Interviewer: The target is small ribosomal subunit protein uS15, with this sequence: MARMHSGARGKSRSTKPADPQKPSWLEYKGKEVELLIVKYAKEGNNASKIGIILRDKYGIPSVQQICEKSISEILIEKQLAPTIPEDLIALMTKAISVRKHLEENKHDETARRGLILTESKIGRLSKYYKKTGKIPADWKYDPDRAKVFLG

The starting minibinder is: PPLEFTEEDYELFEMMVQAYKDEDWELFDKALEKFLENNSEYLGDYEEGGEIYNFIYDMDELLDDADDDFDEEEIMEKLLELMKELEEKYNQ

A model of the two together, with the target as the first chain:
């Protein structure tokens, strides 16, 4: 029963690293943190409250460092974000359509100018909605993630 | 070829700053569109992490961070610094 790897691992602490995944405050992997975010979002918590819960209850100081994404980005990927105003969705949908077109038509300068204009409008409109509270203050347009959930 | 902004490009940015303050989005968009037409040969670098992408993003952030009653000359001075930095980075 026992046993037995046991002999290998118990006590060696001298100069050798015993375990390469050493920092105990980094016990959570990116997927585990994502699952926690999904859990609390389904319980009705917004991104700001989820961040506080993760920091206070789980000792996770920065979701960005562990997941390489913000809490809001993860909520958008999982389709748990608050309803985004229809005009912002329309601009993002247009931008994604133009990005897909440009993948196959990289020489289309008119489409590339249209993309830049549309994404500038997305930036201005999203900042207005953050200021008025219609979308979360930490919301960010991310074309790669928008392709996944709008496309 | 080296990226060098023209006198017209600087005038377009002055128009964009004033239009932003006036919330004249139609004028803002027209000025931005003209700037992009004038500089079309550089737009192939509009990818995430590219210098043109970063410039447009930084310009949008600069304008967003400005107070509602911002001083147009102060904002234009900061935008000119962004334009100069873009020229330097793009041209090496």
């Amino acid at each position: 029963m026992a046993r037995m790897h046991s002999g290998a691992r118990g006590k060696s602490r001298s100069t050798k690293p015993a375990d390469p995944q050493k920092p105990s405050w980094l016990e959570y992997k990116g997927k585990e943190v994502e699952l926690l975010i999904v859990k609390y979002a389904k319980e009705g918590n917004n991104a700001s409250k989820i961040g506080i819960i993760l920091r206070d209850k789980y000792g996770i100081p920065s979701v960005q460092q562990i997941c390489e994404k913000s809490i809001s980005e993860i909520l958008i990927e999982k389709q748990l974000a608050p309803t985004i105003p229809e005009d912002l969705i329309a601009l993002m949908t247009k931008a994604i359509s133009v990005r897909k077109h440009l993948e196959e038509n990289k020489h289309d300068e008119t489409a590339r100018r249209g993309l830049i204009l549309t994404e500038s409008k997305i930036g201005r409109l999203s900042k207005y909605y953050k200021k008025t509270g219609k979308i979360p203050a930490d919301w960010k347009y991310d074309p790669d993630r928008a392709k996944v959930f709008l496309g | 070829p080296p990226l060098e902004f023209t006198e017209e490009d600087y005038e377009l940015f002055e128009m964009m700053v004033q239009a932003y303050k006036d919330e004249d989005w139609e004028l803002f968009d027209k000025a931005l569109e003209k700037f992009l037409e004038n500089n079309s040969e550089y737009l192939g670098d509009y990818e995430e992490g590219g210098e043109i992408y970063n410039f447009i993003y930084d310009m949008d952030e600069l304008l967003d961070d400005a107070d509602d009653d911002f001083d147009e000359e102060e904002i234009m001075e900061k935008l000119l610094e962004l334009m100069k930095e873009l020229e330097e980075k793009y041209n090496q």

Designer: The structures and outcomes discussed here are computed predictions, plausible but not verified by measurement.

Interviewer: Would you expect L36Y+E37R to help this binder engage the target?

Designer: No, it should hinder engagement severely. In the binder's second helix, L36 rests against target R113, I116 and L117, and E37 lies against R113. The mutant has no reliable placement on the target. Tyrosine may be too bulky and arginine may repel R113, but their effects can't be separated.

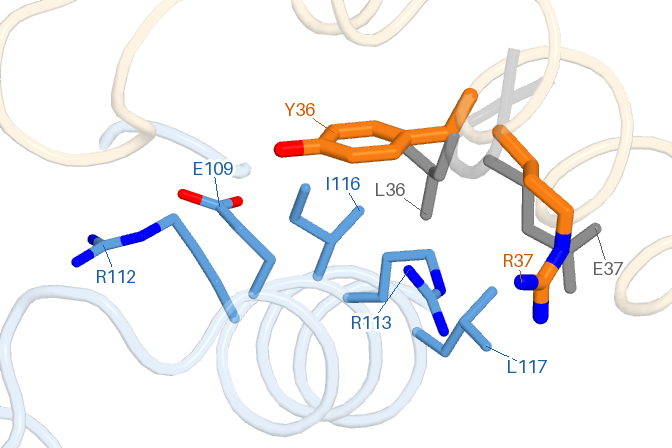
L36Y+E37R near target R113, I116 and L117, with old side chains gray, new ones orange and target residues blue. Here and below, any dashes link polar atoms that lie close in one sampled model; a bond that most other predictions lack is treated as absent in the text.

Interviewer: With L36K+E47R instead, would the modelled binder hold on more firmly?

Designer: No, it is predicted to hold far less firmly, with no dependable pose. Binder E47, in a loop, has no steady target contact to lose. That casts suspicion on K36, which would bring a positive charge to the target's nonpolar I116 and L117, next to R113.

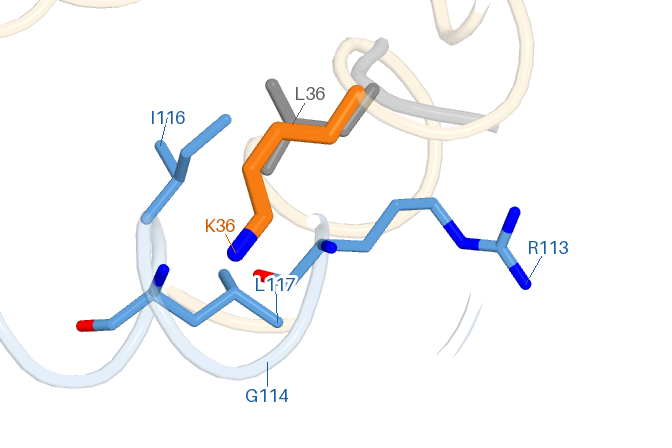
L36K laid onto the earlier design's pose, beside target R113, I116 and L117.

Interviewer: Is F28D+D29E predicted to bind worse than the template, meaning the best design so far?

Designer: Yes, far worse. Binder F28 lies against target R124 while D29 forms a salt bridge with it. One substitution removes the aromatic ring and the other lengthens the acid. No trustworthy pose results, which suggests that extra negative charge can't replace a good fit around this arginine.

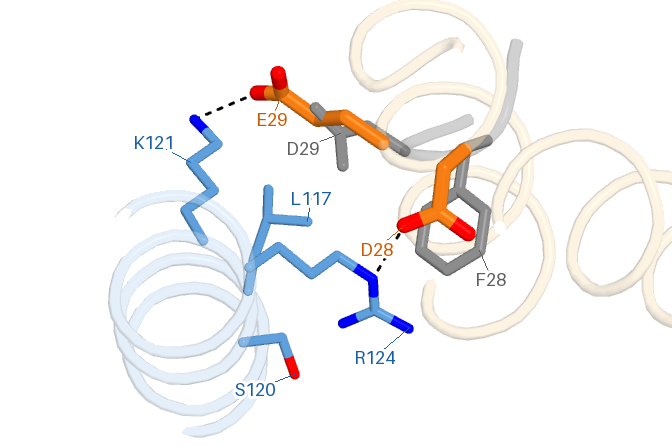
F28D+D29E with target L117, S120, K121 and R124.

Interviewer: Could L36R+D60L weaken the interaction?

Designer: Yes, the prediction is a much weaker one, with no settled pose. Arginine at binder position 36 would put a charge on the nonpolar patch, as lysine would. In the third helix, binder D60 only grazes target S120, and leucine removes any chance of a side-chain hydrogen bond there.

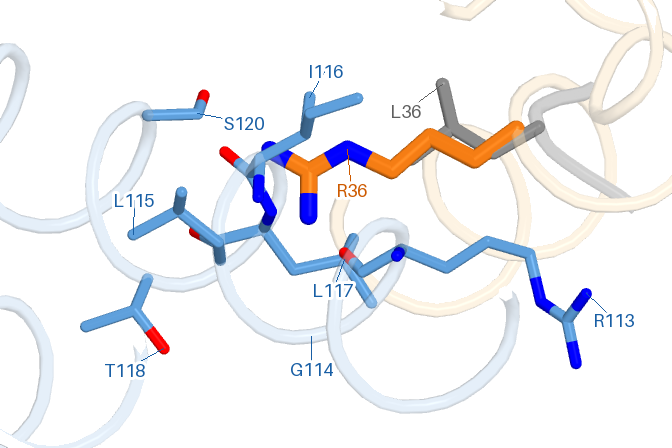
L36R laid onto the earlier design's pose, near target R113, I116, L117 and S120.

Interviewer: Would L36Y+E61Y be preferred over the template?

Designer: No, the template is predicted to bind far better. Binder E61 has no consistent contact with the target, yet this mutant also can't be placed reliably. Both mutants containing Y36 fare badly, so the ring probably fits poorly where leucine meets target R113, I116 and L117.

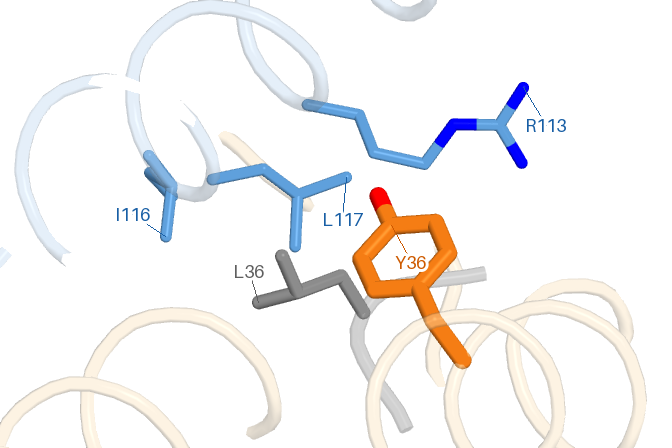
L36Y with target R113, I116 and L117.

Interviewer: Is the E33R+L43R mutant a weaker or stronger partner?

Designer: Much weaker, the prediction suggests, and its pose is uncertain. In the template, binder E33 touches target L117, and the loop residue L43 leans on target R112 and R113. Adding arginines opposite an already basic surface plausibly causes repulsion.

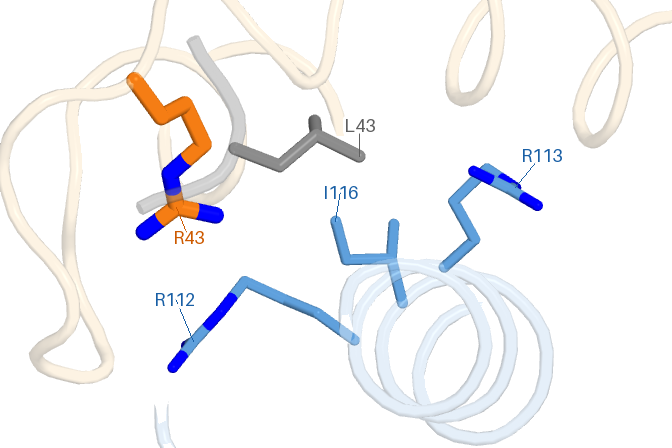
L43R laid onto the earlier design's pose, beside target R112, R113 and I116.

Interviewer: Would you expect L36A+I56V to help?

Designer: No, it should hinder engagement greatly. Binder L36 and I56 converge on target I116 from different helices. Both replacements stay nonpolar but are shorter, and no convincing pose remains. I infer that this patch needs side chains long enough to reach it.

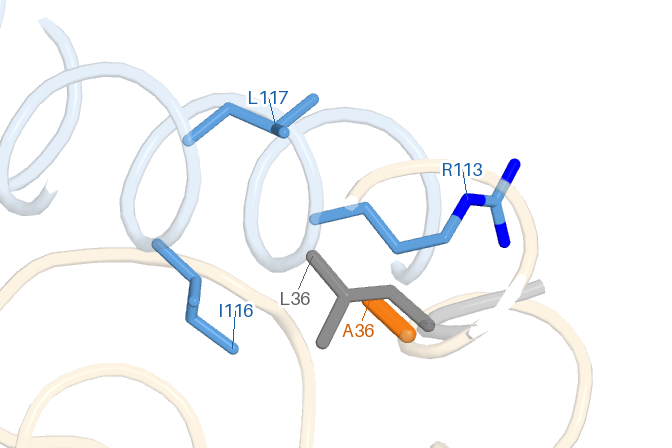
L36A laid onto the earlier design's pose, with target R113, I116 and L117.

Interviewer: With E37Y+S40Y, would the predicted hold be firmer?

Designer: No, it is expected to be less firm. Binder E37 rests against target R113, and S40 hydrogen-bonds to it. In the mutant, Y37 hardly reaches that arginine and Y40 lies against target E109 instead. Depriving R113 of its polar partners may be the cost.

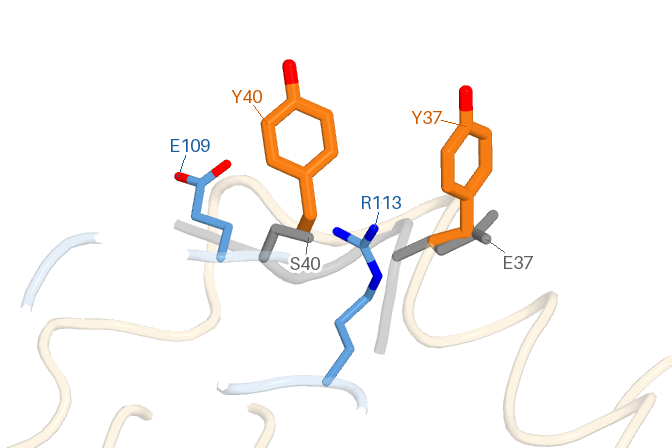
E37Y+S40Y with target E109 and R113.

Interviewer: Is D29S+E33D computed to bind worse than the template?

Designer: Yes, far worse, with no reliable pose. Serine can't reproduce the salt bridge from binder D29 to target R124. Aspartate keeps the charge of E33 but has less reach toward target L117. Either loss could matter.

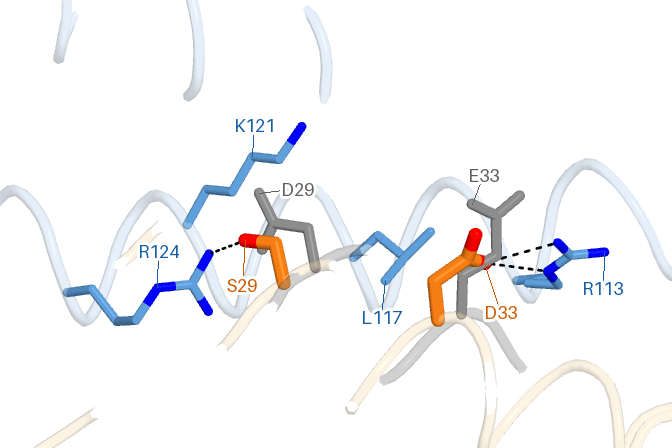
D29S+E33D with target R113, L117, K121 and R124.

Interviewer: Could L43Y+Y46D weaken the interaction?

Designer: Yes, it is predicted to weaken it. Binder L43 touches target R112 and R113, whereas Y43 keeps only R113. Binder Y46 sits against target L115, but D46 finds no steady partner. The hydrogen bond from binder S40 to R113 also disappears. The loop seems to lose its grip, though neither substitution can be blamed alone.

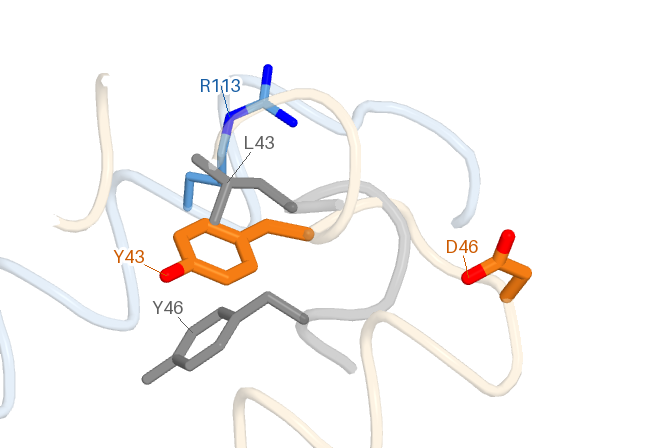
L43Y+Y46D near target R113, with the old binder laid onto the new pose.

Interviewer: Would L43Y+D64N be preferred over the template?

Designer: Yes, it is predicted to bind far better, and it becomes the new template. Here binder Y43 hydrogen-bonds to the backbone of target K106 and D108, which leucine's side chain cannot do, and nestles against H107, E109 and R112. Binder N64 keeps the contact D64 has with target K127 and adds a backbone hydrogen bond.

The pose shifts too. Binder Y46 moves from target L115 to R112 and R113, binder E47 reaches R112, and L36 leaves target L117. Since L43Y loses alongside Y46D, its value may depend on keeping Y46, or N64 may supply much of the gain.

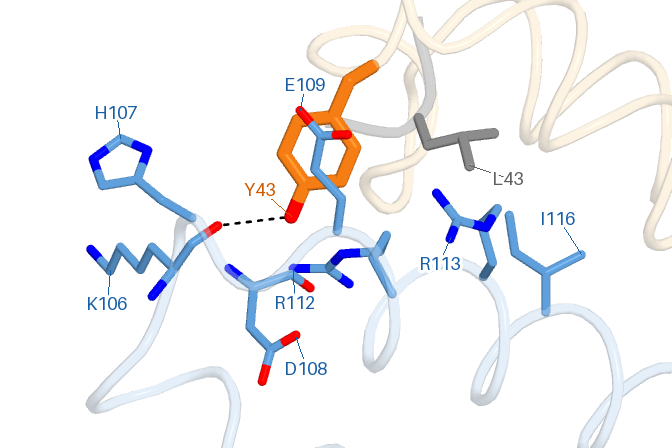
L43Y with target K106, H107, D108, E109 and R112.

Interviewer: On that template, does Y20L+N54E make a weaker or stronger partner?

Designer: A much weaker one, by prediction. Y20, in the binder's first helix, lies against target R124 and hydrogen-bonds to K127. Leucine does neither, and binder position 54 has no steady contact before or after. The pose shifts, pulling binder Y46 off target R113 and I116. Losing tyrosine's reach and hydroxyl is the likelier cause.

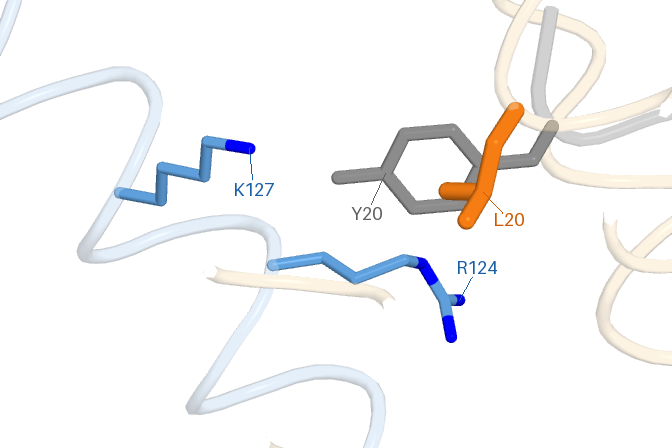
Y20L with target R124 and K127.

Interviewer: Would you expect D29Y+G49Y to help engagement?

Designer: No, it should hinder it badly. Binder Y29 hydrogen-bonds to target R124 and the backbone of S120 and K121, and Y49 reaches target R112, where glycine has no steady contact. But the D29 salt bridge to R124 is gone, and in the shifted pose binder Y20 loses its hydrogen bond to target K127 and Y43 leaves target E109. The new contacts apparently don't repay those losses.

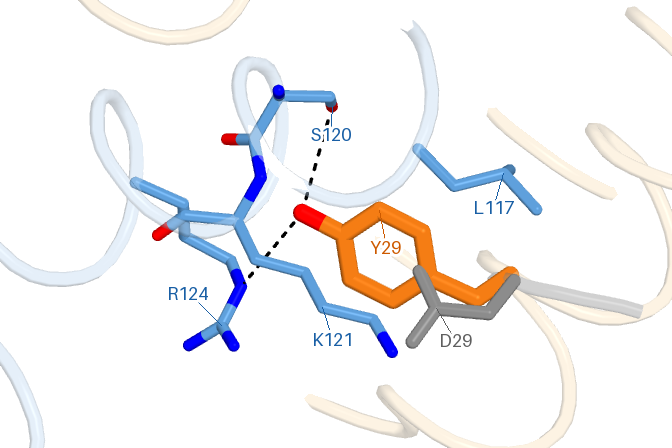
D29Y with target L117, S120, K121 and R124.

Interviewer: With E33L+A66K, would the modelled binder hold on more firmly?

Designer: No, it is predicted to hold less firmly. Binder E33 touches target L117, while L33 touches R113 instead. Binder position 66 keeps its backbone hydrogen bond to target K127. The contacts don't clearly explain the decline, though both substitutions make the binder less negative against a basic surface.

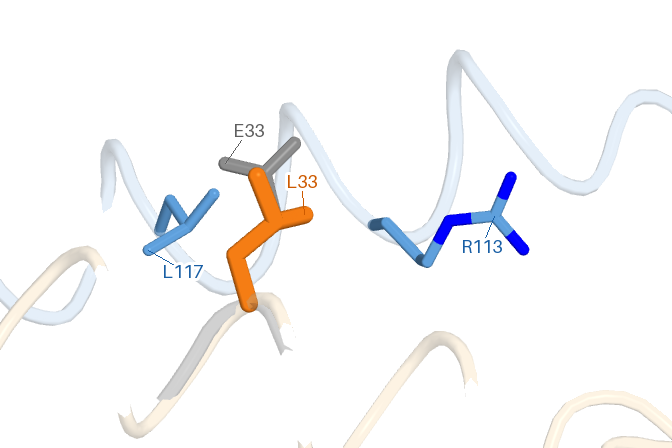
E33L with target R113 and L117.

Interviewer: Is S40E+E61Q predicted to bind worse than the template?

Designer: No, it is predicted to bind better, and it is carried forward as the template. Binder S40 by now only skims target E109 and R113. The longer E40 forms a salt bridge with R113, although it also presses against the like-charged E109. As the pose shifts, binder L36 regains target L117, and Y46 trades target R113 and I116 for L102 and L115. Neither E61 nor Q61 contacts the target steadily, so the salt bridge is the likelier contributor, but it isn't tested alone.

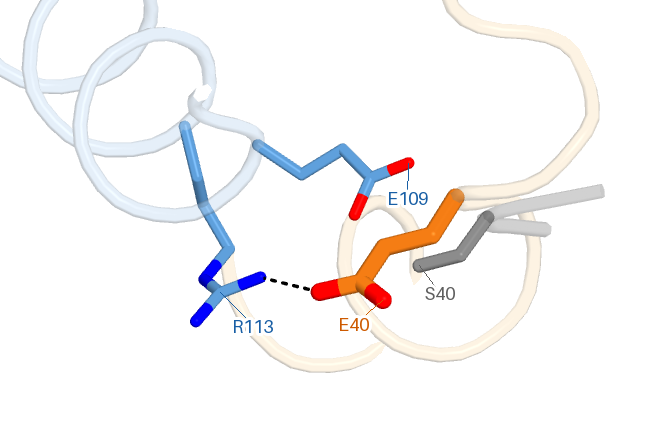
S40E with target E109 and R113.

Interviewer: Could E48L+D60N weaken the interaction?

Designer: Yes, it is expected to. Binder D60 now hydrogen-bonds to target S120, and N60 does too, while position 48 has no steady contact either way. Elsewhere, binder F28 leaves target R124 and Y43 leaves target R112, though binder G44 gains backbone hydrogen bonds. The local contacts offer no explanation, but losing two negative charges might.

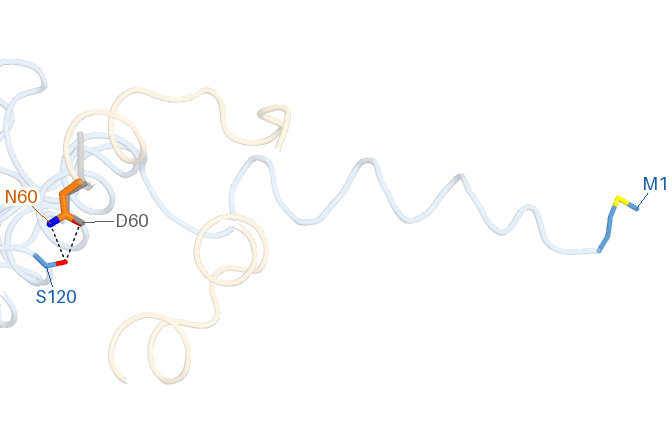
D60N with target M1 and S120.

Interviewer: Would D45E+D60S be preferred over the template?

Designer: No, the template's predicted binding is far better. Binder D45 only brushes target K106, H107 and R112, and E45 settles against H107. However, S60 loses the hydrogen bond to target S120, perhaps because it is too short. Binder Y20 also loses its bond to target K127, and F28 and Y46 come away from target R124 and R112, respectively.

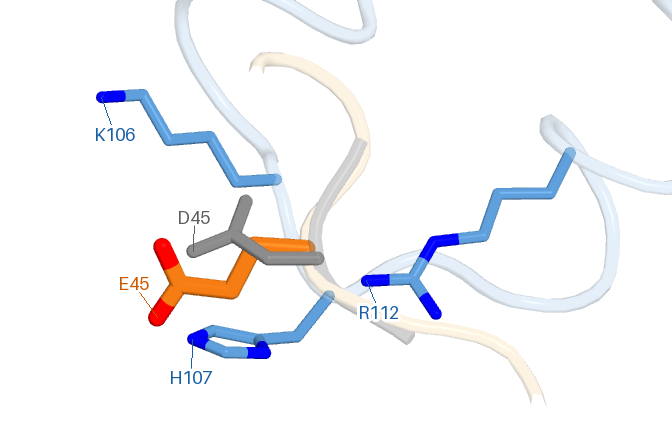
D45E with target K106, H107 and R112.

Interviewer: Is E47W+Y57Q a weaker or stronger partner?

Designer: Apparently neither, in the prediction, so the template stays. Binder E47 forms a salt bridge with target K106, and W47 gives that up to lie against R112. Binder Y57 has no steady contact, and Q57 only just reaches target E119. The new packing may offset the lost charge pair.

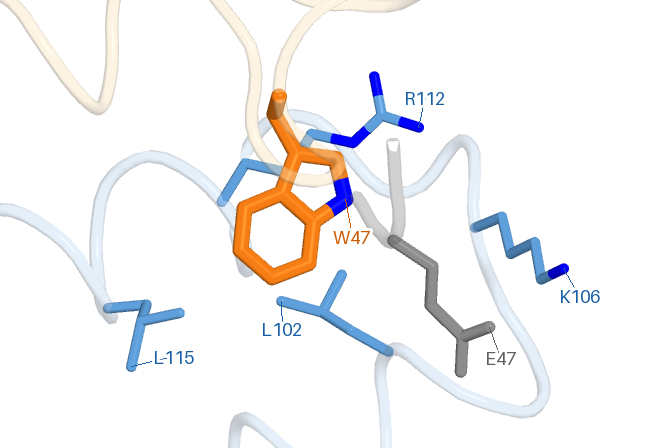
E47W near target L102, K106, R112 and L115, with the old binder laid onto the new pose.

Interviewer: Which design comes out best overall?

Designer: The one carrying S40E+L43Y+E61Q+D64N. It is predicted to bind far better than the start, with a confidently modelled interface. Its sequence is: PPLEFTEEDYELFEMMVQAYKDEDWELFDKALEKFLENNEEYYGDYEEGGEIYNFIYDMDQLLNDADDDFDEEEIMEKLLELMKELEEKYNQ

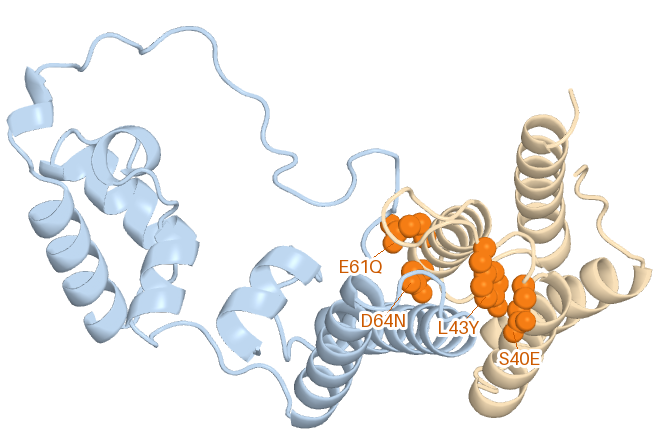
The final complex, with the target pale blue, the binder pale orange and side chains that differ from the start as orange spheres.

Interviewer: What does this target want from a binder?

Designer: The predictions favor a nonpolar center bordered by acids and aromatic rings. Binder L32, L36 and I56 cover target I116 and L117, and leucine is preferred at 36 over every replacement tried. Binder Y20, W25 and F28 surround target R124, with D29 supplying the salt bridge. Binder Y20 and N64 hydrogen-bond to target K127, and D60 to target S120. The binder's acids E40 and D68 pair with target R113 and K131.

In the binder's loop, tyrosines are favored at 43 and 46. In the final pose, Y43 rests on target E109 and R112, while Y46 hydrogen-bonds to target R99 and lies among L102, K106, R112 and L115. Binder positions 47, 57 and 61 seem to allow some change.

Because the substitutions come in pairs, these single-position lessons are inferences. The predictions argue against charged, bulky or tiny side chains at binder position 36, removing the rings at 20, 28 or 46, replacing D29, E33 or D60, and adding positive charge opposite the target's arginines.